# A nanobody interface on ribosomal protein uS17

The surface covered by the nanobody consisted of β-strands and adjoining loops of bacterial small ribosomal subunit protein uS17, where valine and threonine side chains lay among arginines. All structures and binding outcomes described here were computed rather than measured.

Target sequence: MAEAIKRRKAKKTGVVTSDKMNKSVVVRVVRTVKHKVYKRYVRRSTTFMAHDETNQCRIGDTVEIIESRPLSARKRWRVYRVVRKAGGAAAQSSGGLSSTGTRSNLP

Starting nanobody: EVQLVESGGGLVQPGRSLTLSCAASGSISDTYVMGWYRQAPGKQRELVAAIVDGNLGYADSVKGRFTISRDNAKNSIYLQMNSLRPEDTALYYCARREIGVNGKEYWGQGTQVTVSS

Residues were numbered sequentially along each chain, without an antibody numbering scheme. Each variant was compared with the parent sequence, meaning the best design up to that point.

## CDR3 and CDR2 at the target's arginines

The Glu105→Trp variant kept about the predicted interaction strength of the parent sequence. In CDR3, Glu105 had formed a salt bridge with target Arg84, whereas tryptophan only grazed target Arg84, Ala86 and Gly88. New packing by binder Tyr32 and Val52 in a shifted pose may have compensated. The edit was not retained.

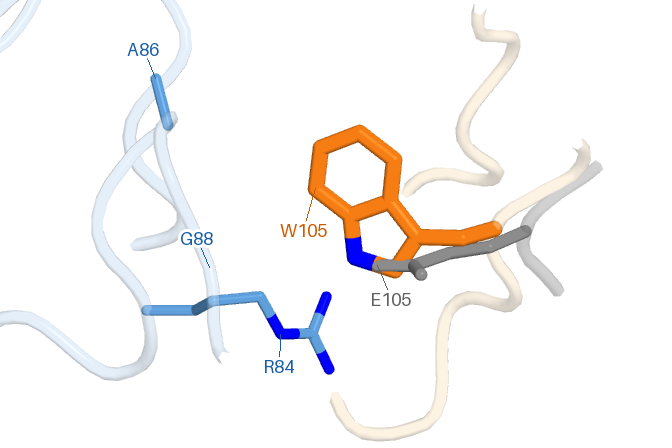
Glu105→Trp near target Arg84, Ala86 and Gly88, with the old binder laid onto the new pose, the old side chain gray, the new one orange and target residues blue. The close-ups each come from a single predicted structure, whose polar contacts are dashed; only those that persist from model to model count as bonds in the text.

The predicted affinity conferred by Glu105→Gly roughly equalled that of the parent sequence, which stayed in place. The pose moved, and glycine made no lasting target contact. Since both replacements were tolerated, the bridge to target Arg84 appeared dispensable.

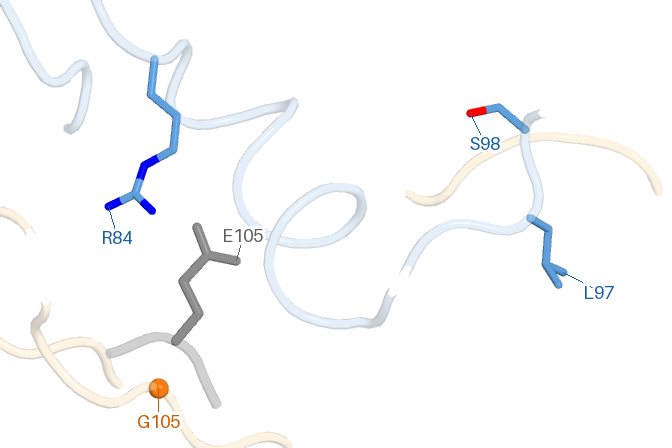
Glu105→Gly with target Arg84, Leu97 and Ser98.

With Asp53→Glu + Tyr58→Asn in CDR2, recognition of the target was expected to continue essentially unaltered. Despite a shift in pose, glutamate reproduced the aspartate's packing against target Thr17 and Arg28 and its salt bridge to the latter. Neither residue at binder position 58 engaged the target steadily. The pair was not adopted.

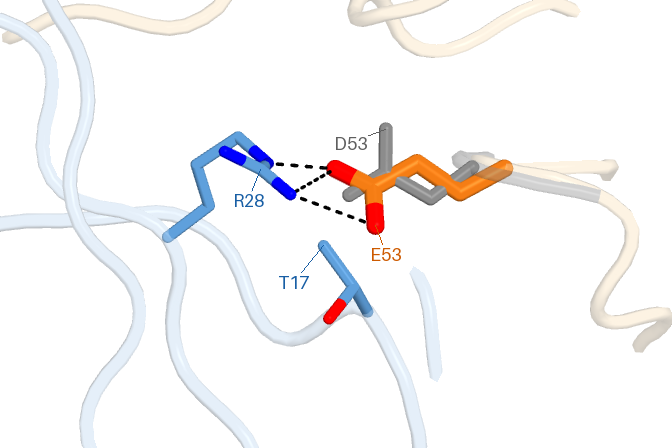
Asp53→Glu with target Thr17 and Arg28.

Gly100→Asp + Glu105→Gly gave a better predicted binder, and both CDR3 edits were carried forward. Where Gly100 had only brushed target Val30, aspartate packed against it and formed a salt bridge with target Arg43. Position 105 lost its bridge, and the repositioned binder reached target Pro107 through Tyr37, Ala95 and Arg97. Because Glu105→Gly alone had been neutral, the aspartate probably supplied the gain, either by itself or together with the glycine.

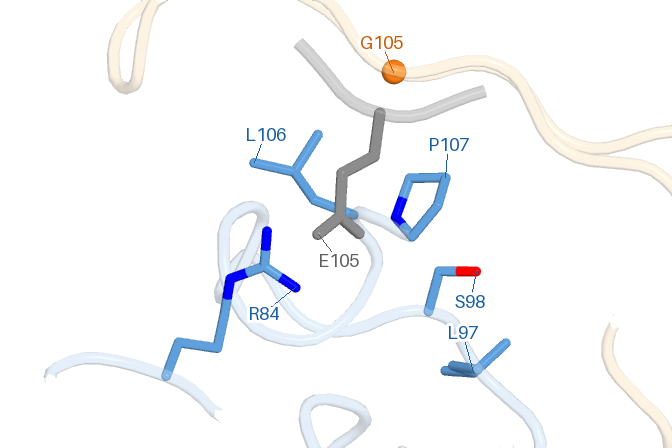
Glu105→Gly with target Arg84, Leu106 and Pro107.

## CDR2 and CDR3 across the strands

Gly57→Ile was a predicted regression from the parent sequence. Glycine at this CDR2 position had scarcely reached target Ile59, while isoleucine packed against both target Thr17 and Ile59. However, the pose changed and binder Val52 and Asp53 lost their packing on target Thr17, suggesting that the added bulk displaced its neighbours.

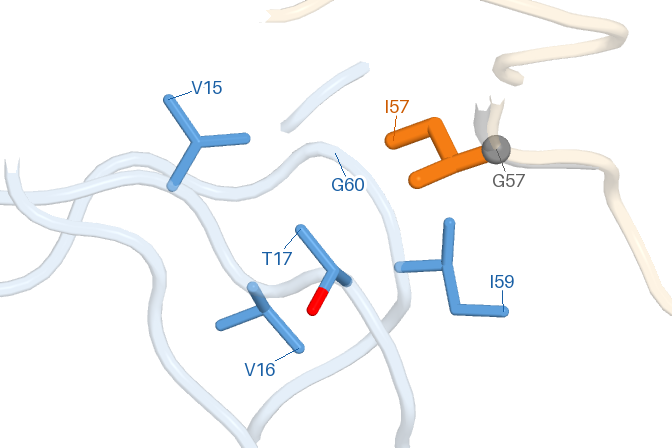
Gly57→Ile with target Thr17 and Ile59, the old binder laid onto the new pose.

When Ile99→Gly was applied, modelled contact with the target weakened sharply. The CDR3 isoleucine had rested against target Val15 and Arg28, and without it the binder could not be placed reliably. Lost nonpolar packing and a more flexible loop were both plausible causes.

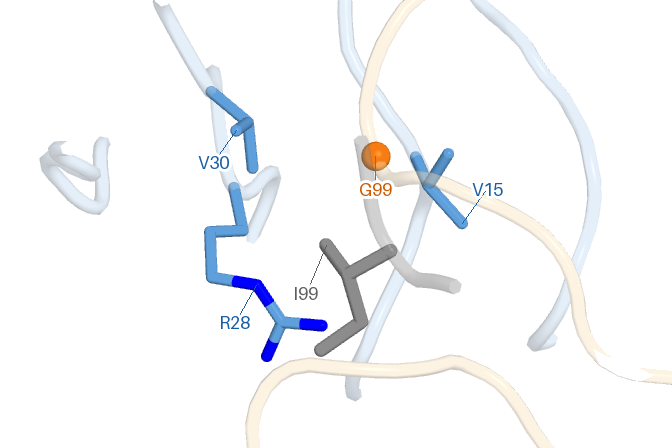
Ile99→Gly with target Val15, Arg28 and Val30.

The Asn55→Leu variant lost much of the parent sequence's predicted interaction strength. In CDR2, Asn55 had packed against target Thr17 and hydrogen-bonded to its backbone and to target Lys20. No dependable binding arrangement emerged with leucine, perhaps because its side chain, though similar in size, cannot form hydrogen bonds.

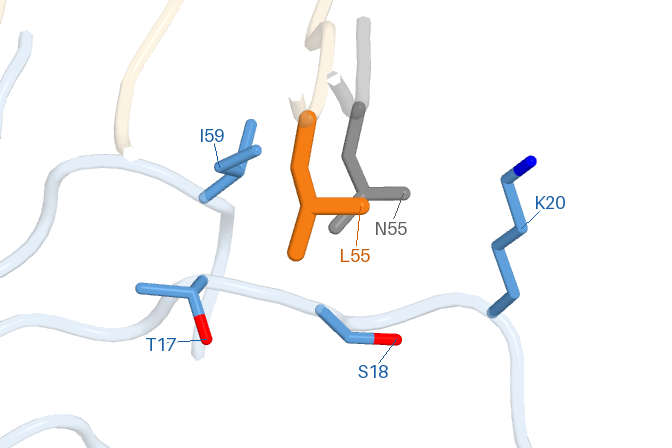
Asn55→Leu with target Thr17, Ser18 and Lys20.

The computed affinity conferred by Glu98→Tyr trailed that of the parent sequence. A salt bridge from CDR3 to target Arg43 gave way to a glancing contact in an altered pose. This arginine seemed better served by a negative charge than by an aromatic ring.

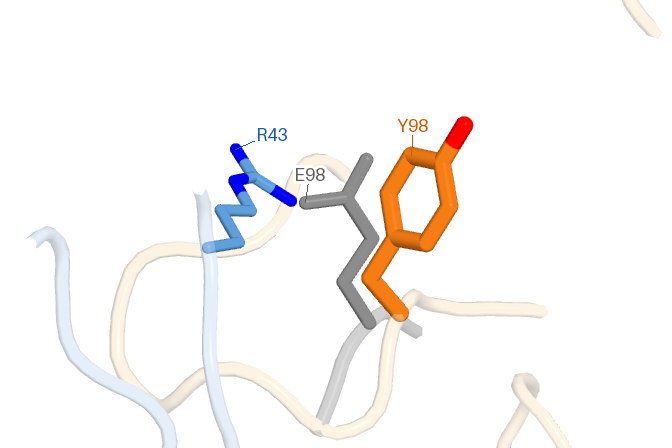
Glu98→Tyr with target Arg43.

With Leu56→Ile, recognition was predicted to remain much the same. Both isomers made only marginal contact with target Ile59, so their branching probably mattered little at this CDR2 position. Leucine was kept.

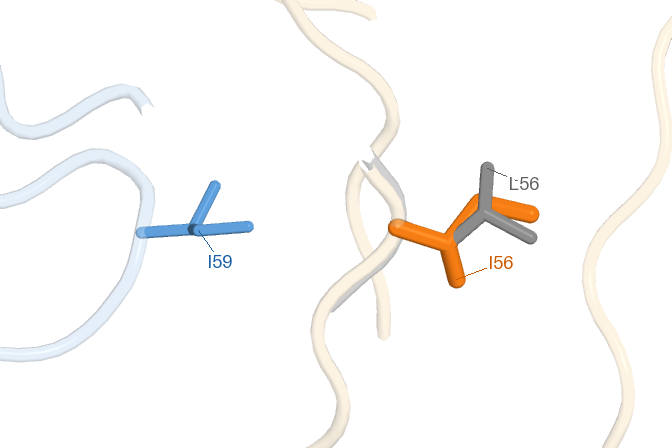
Leu56→Ile with target Ile59.

## CDR1 and CDR3 around target Val15 and Arg43

Val33→Trp + Asp100→Gly gave a worse predicted binder. In CDR1, valine's light contact with target Val15 was exchanged for tryptophan packing on target Ala86. Glycine gave up the aspartate's contacts with target Val30 and Arg43, and in the shifted pose binder Arg97 lost its hydrogen bonds to the target backbone. Either edit could have been responsible.

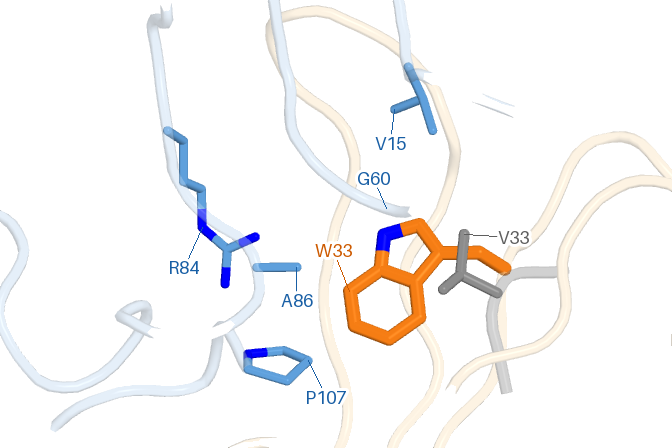
Val33→Trp with target Val15, Ala86 and Pro107.

Val33→Ala + Asp100→Thr marked a computed step back from the parent sequence. Alanine had no stable target contact, and threonine preserved packing on target Val30 without the bridge to Arg43. Both paired variants had removed Asp100, which was consistent with a preference for aspartate, although the accompanying edits prevented a firm attribution.

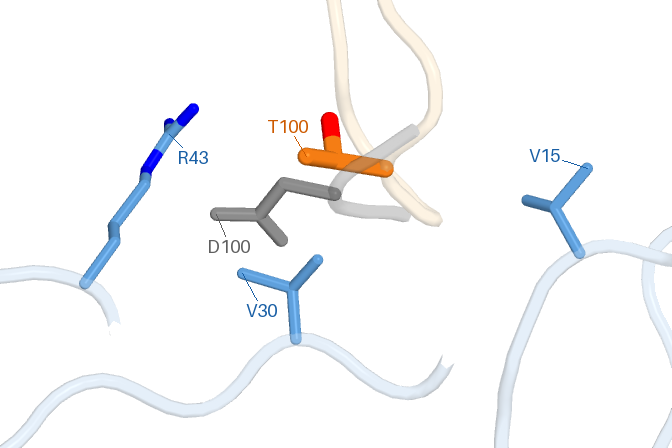
Asp100→Thr with target Val15, Val30 and Arg43.

When Val33→Lys was applied, contact with the target was predicted to weaken greatly. A small nonpolar residue at the edge of target Val15 became long and positively charged, and no reliable pose was found. Lysine was probably hard to accommodate beside a hydrophobic patch flanked by arginines.

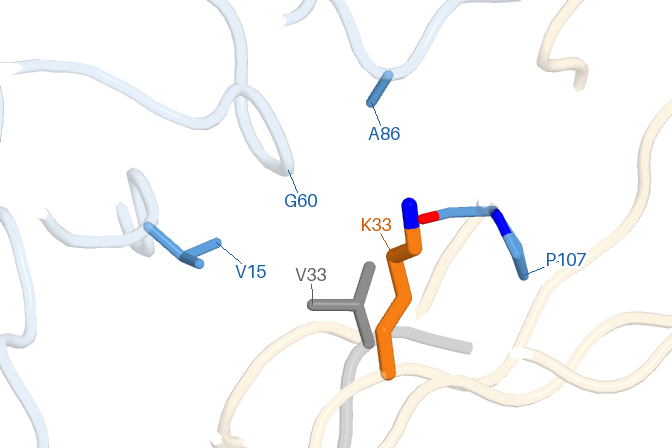
Val33→Lys with target Val15, Gly60, Ala86 and Pro107.

The modelled interaction of the Ile99→Glu variant was far weaker than that of the parent sequence. Glutamate formed a salt bridge with target Arg43, but the pose moved and the isoleucine's packing on target Val15 and Arg28 disappeared. Together with the glycine variant, this implied that position 99 needed hydrophobic bulk, for which a charge pair was no substitute.

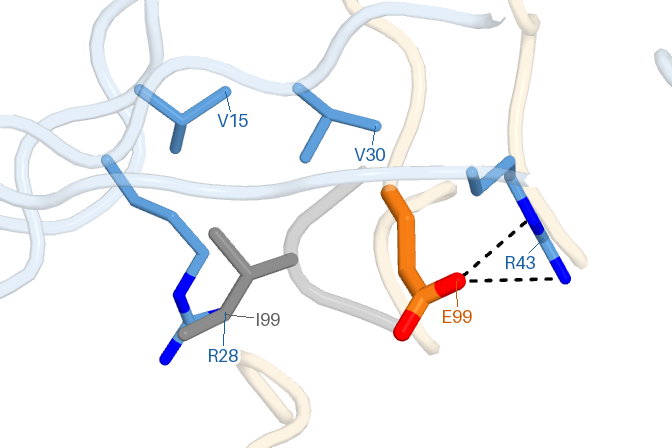
Ile99→Glu with target Val15, Arg28 and Arg43.

The predicted affinity conferred by Glu98→Asp exceeded that of the parent sequence, and the edit was carried forward. The shorter acid kept the salt bridge to target Arg43, while binder Asp100 lost its own bridge to that residue. Aspartate may have held the charge with less conformational freedom, but the contacts alone did not explain the gain.

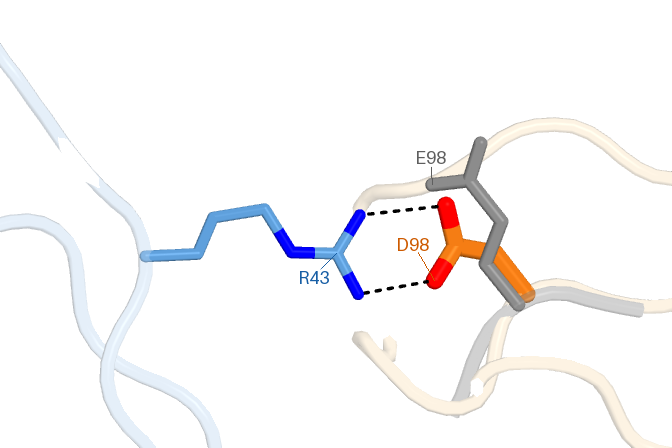
Glu98→Asp with target Arg43.

## CDR2 around target Thr17

With Asn55→Phe, recognition was expected to deteriorate severely. The ring packed against target Thr17 but could not replace the asparagine's hydrogen bond to that residue's backbone. Binder Val101 also lost its packing on target Gly14 and Thr62. As with leucine, a hydrophobic side chain appeared ill suited here.

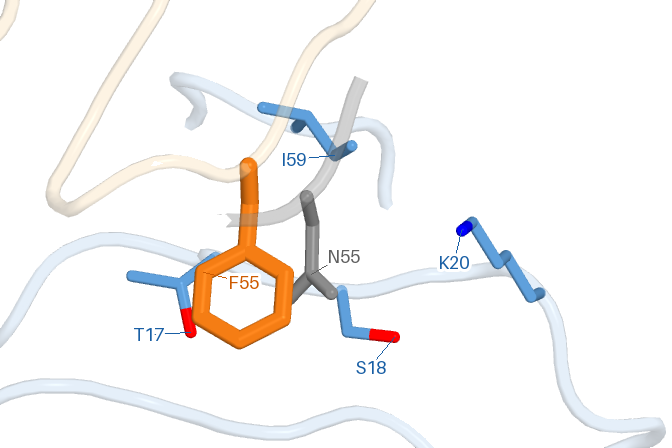
Asn55→Phe with target Thr17, Ser18 and Lys20.

Asn55→Asp + Gly57→Tyr gave a much worse predicted binder, whose placement on the target was uncertain. Aspartate lacked the amide with which Asn55 had bonded to the backbone of target Thr17, and tyrosine added bulk where glycine had skimmed target Ile59. Other edits at both positions had been unfavorable, so neither could be singled out.

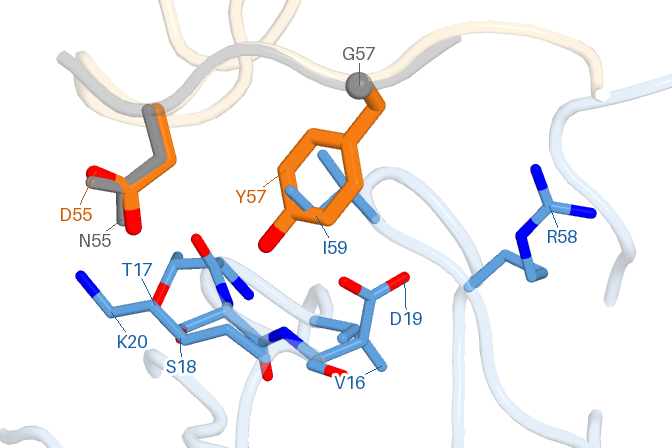
Asn55→Asp + Gly57→Tyr laid onto the earlier design's pose, with target Thr17, Lys20 and Ile59.

Val52→His was a predicted improvement on the parent sequence and was carried forward. Valine had packed against target Thr17 and Ile59, whereas histidine kept only the former contact. As the binder resettled, its Val33 took up target Ile59 and its Tyr37 gained target Ala86 and Gly87. The benefit may have come from this rearrangement, even though it cost the salt bridge from Asp53 to target Arg28 and the hydrogen bond from Asn55 to target Thr17. That bond alone was therefore unlikely to explain the preference for asparagine.

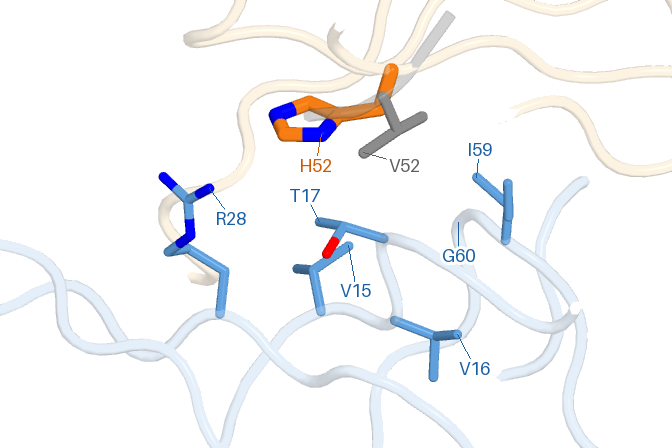
Val52→His with target Thr17, Arg28 and Ile59.

## CDR3 around target Thr62

When Tyr58→Trp + Arg97→Tyr was applied, computed contact with the target weakened drastically. Either aromatic residue at binder position 58 merely grazed target Arg58. Binder Arg97, despite lying near the like charge of target Arg84, had hydrogen-bonded to target Thr62 and the Gly60 backbone. Its replacement instead engaged target Ala86 and the Gly87 backbone in a shifted pose. The contacts pointed toward position 97, although neither edit was tested alone.

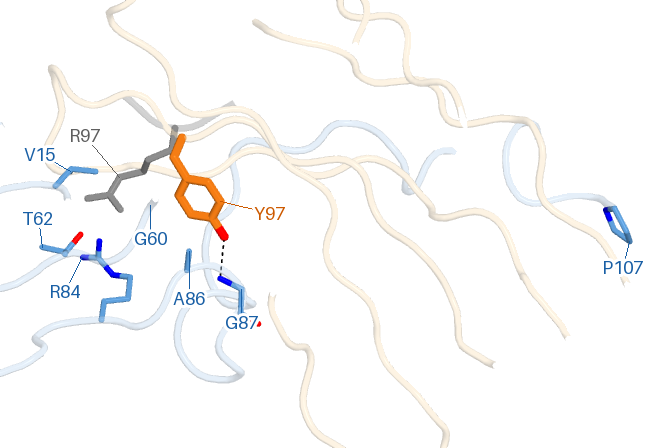
Arg97→Tyr with target Gly60, Thr62, Arg84, Ala86 and Gly87.

The Val101→Gln variant fell far below the parent sequence in predicted interaction strength. Valine had nestled against target Thr13, Gly14 and Thr62, whereas glutamine only brushed target Arg43, and binder Asp98 lost its bridge to that arginine. The site appeared to suit a compact nonpolar side chain better than a longer polar one.

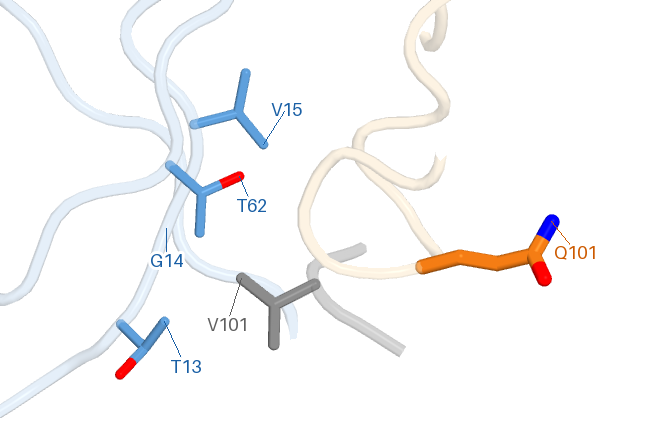
Val101→Gln with target Thr13, Gly14 and Thr62.

## The interface as a whole

The best design combined Val52→His + Glu98→Asp + Gly100→Asp + Glu105→Gly. It was predicted to bind far better than the starting nanobody, through a confidently modelled interface.

Final sequence: EVQLVESGGGLVQPGRSLTLSCAASGSISDTYVMGWYRQAPGKQRELVAAIHDGNLGYADSVKGRFTISRDNAKNSIYLQMNSLRPEDTALYYCARRDIDVNGKGYWGQGTQVTVSS

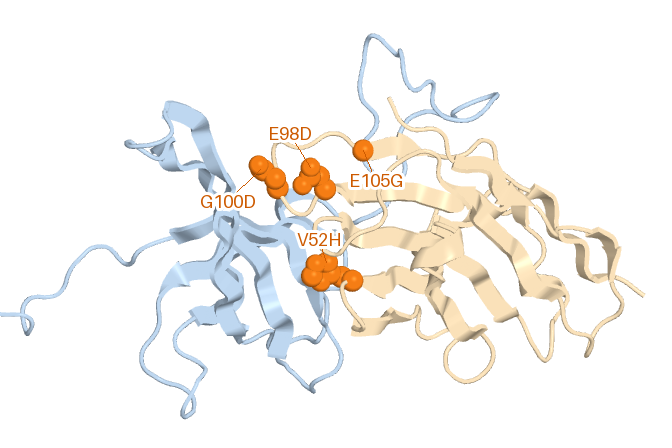
The whole final complex, with the target pale blue, the binder pale orange and side chains that differ from the start as orange spheres.

The predictions favored a CDR3 that combined polar anchors with hydrophobic packing. Arg97 hydrogen-bonded to target Gly60 and Thr62, a short acid at position 98 paired with target Arg43, and Asp100 lay against target Val30. Aliphatic side chains were preferred at position 99, against target Arg28 and Val30, and at position 101, against target Thr13, Gly14 and Thr62.

In CDR2, the models favored His52 on target Thr17, the neutral amide of Asn55 beside target Ser18, and glycine at position 57. Binder Val33 and Ala50 covered target Ile59. From the framework, Tyr37 and Trp107 packed against target Gly87 and Pro107, and Asp60 paired with target Arg58, although these positions were never varied.

Binder positions 53, 56 and 105 tolerated the replacements tried. The predictions argued against lysine at position 33, hydrophobic residues at 55, added bulk at 57, loss of the acid at 98, loss of aliphatic packing at 99 or 101 and, less certainly, replacement of Arg97 or Asp100.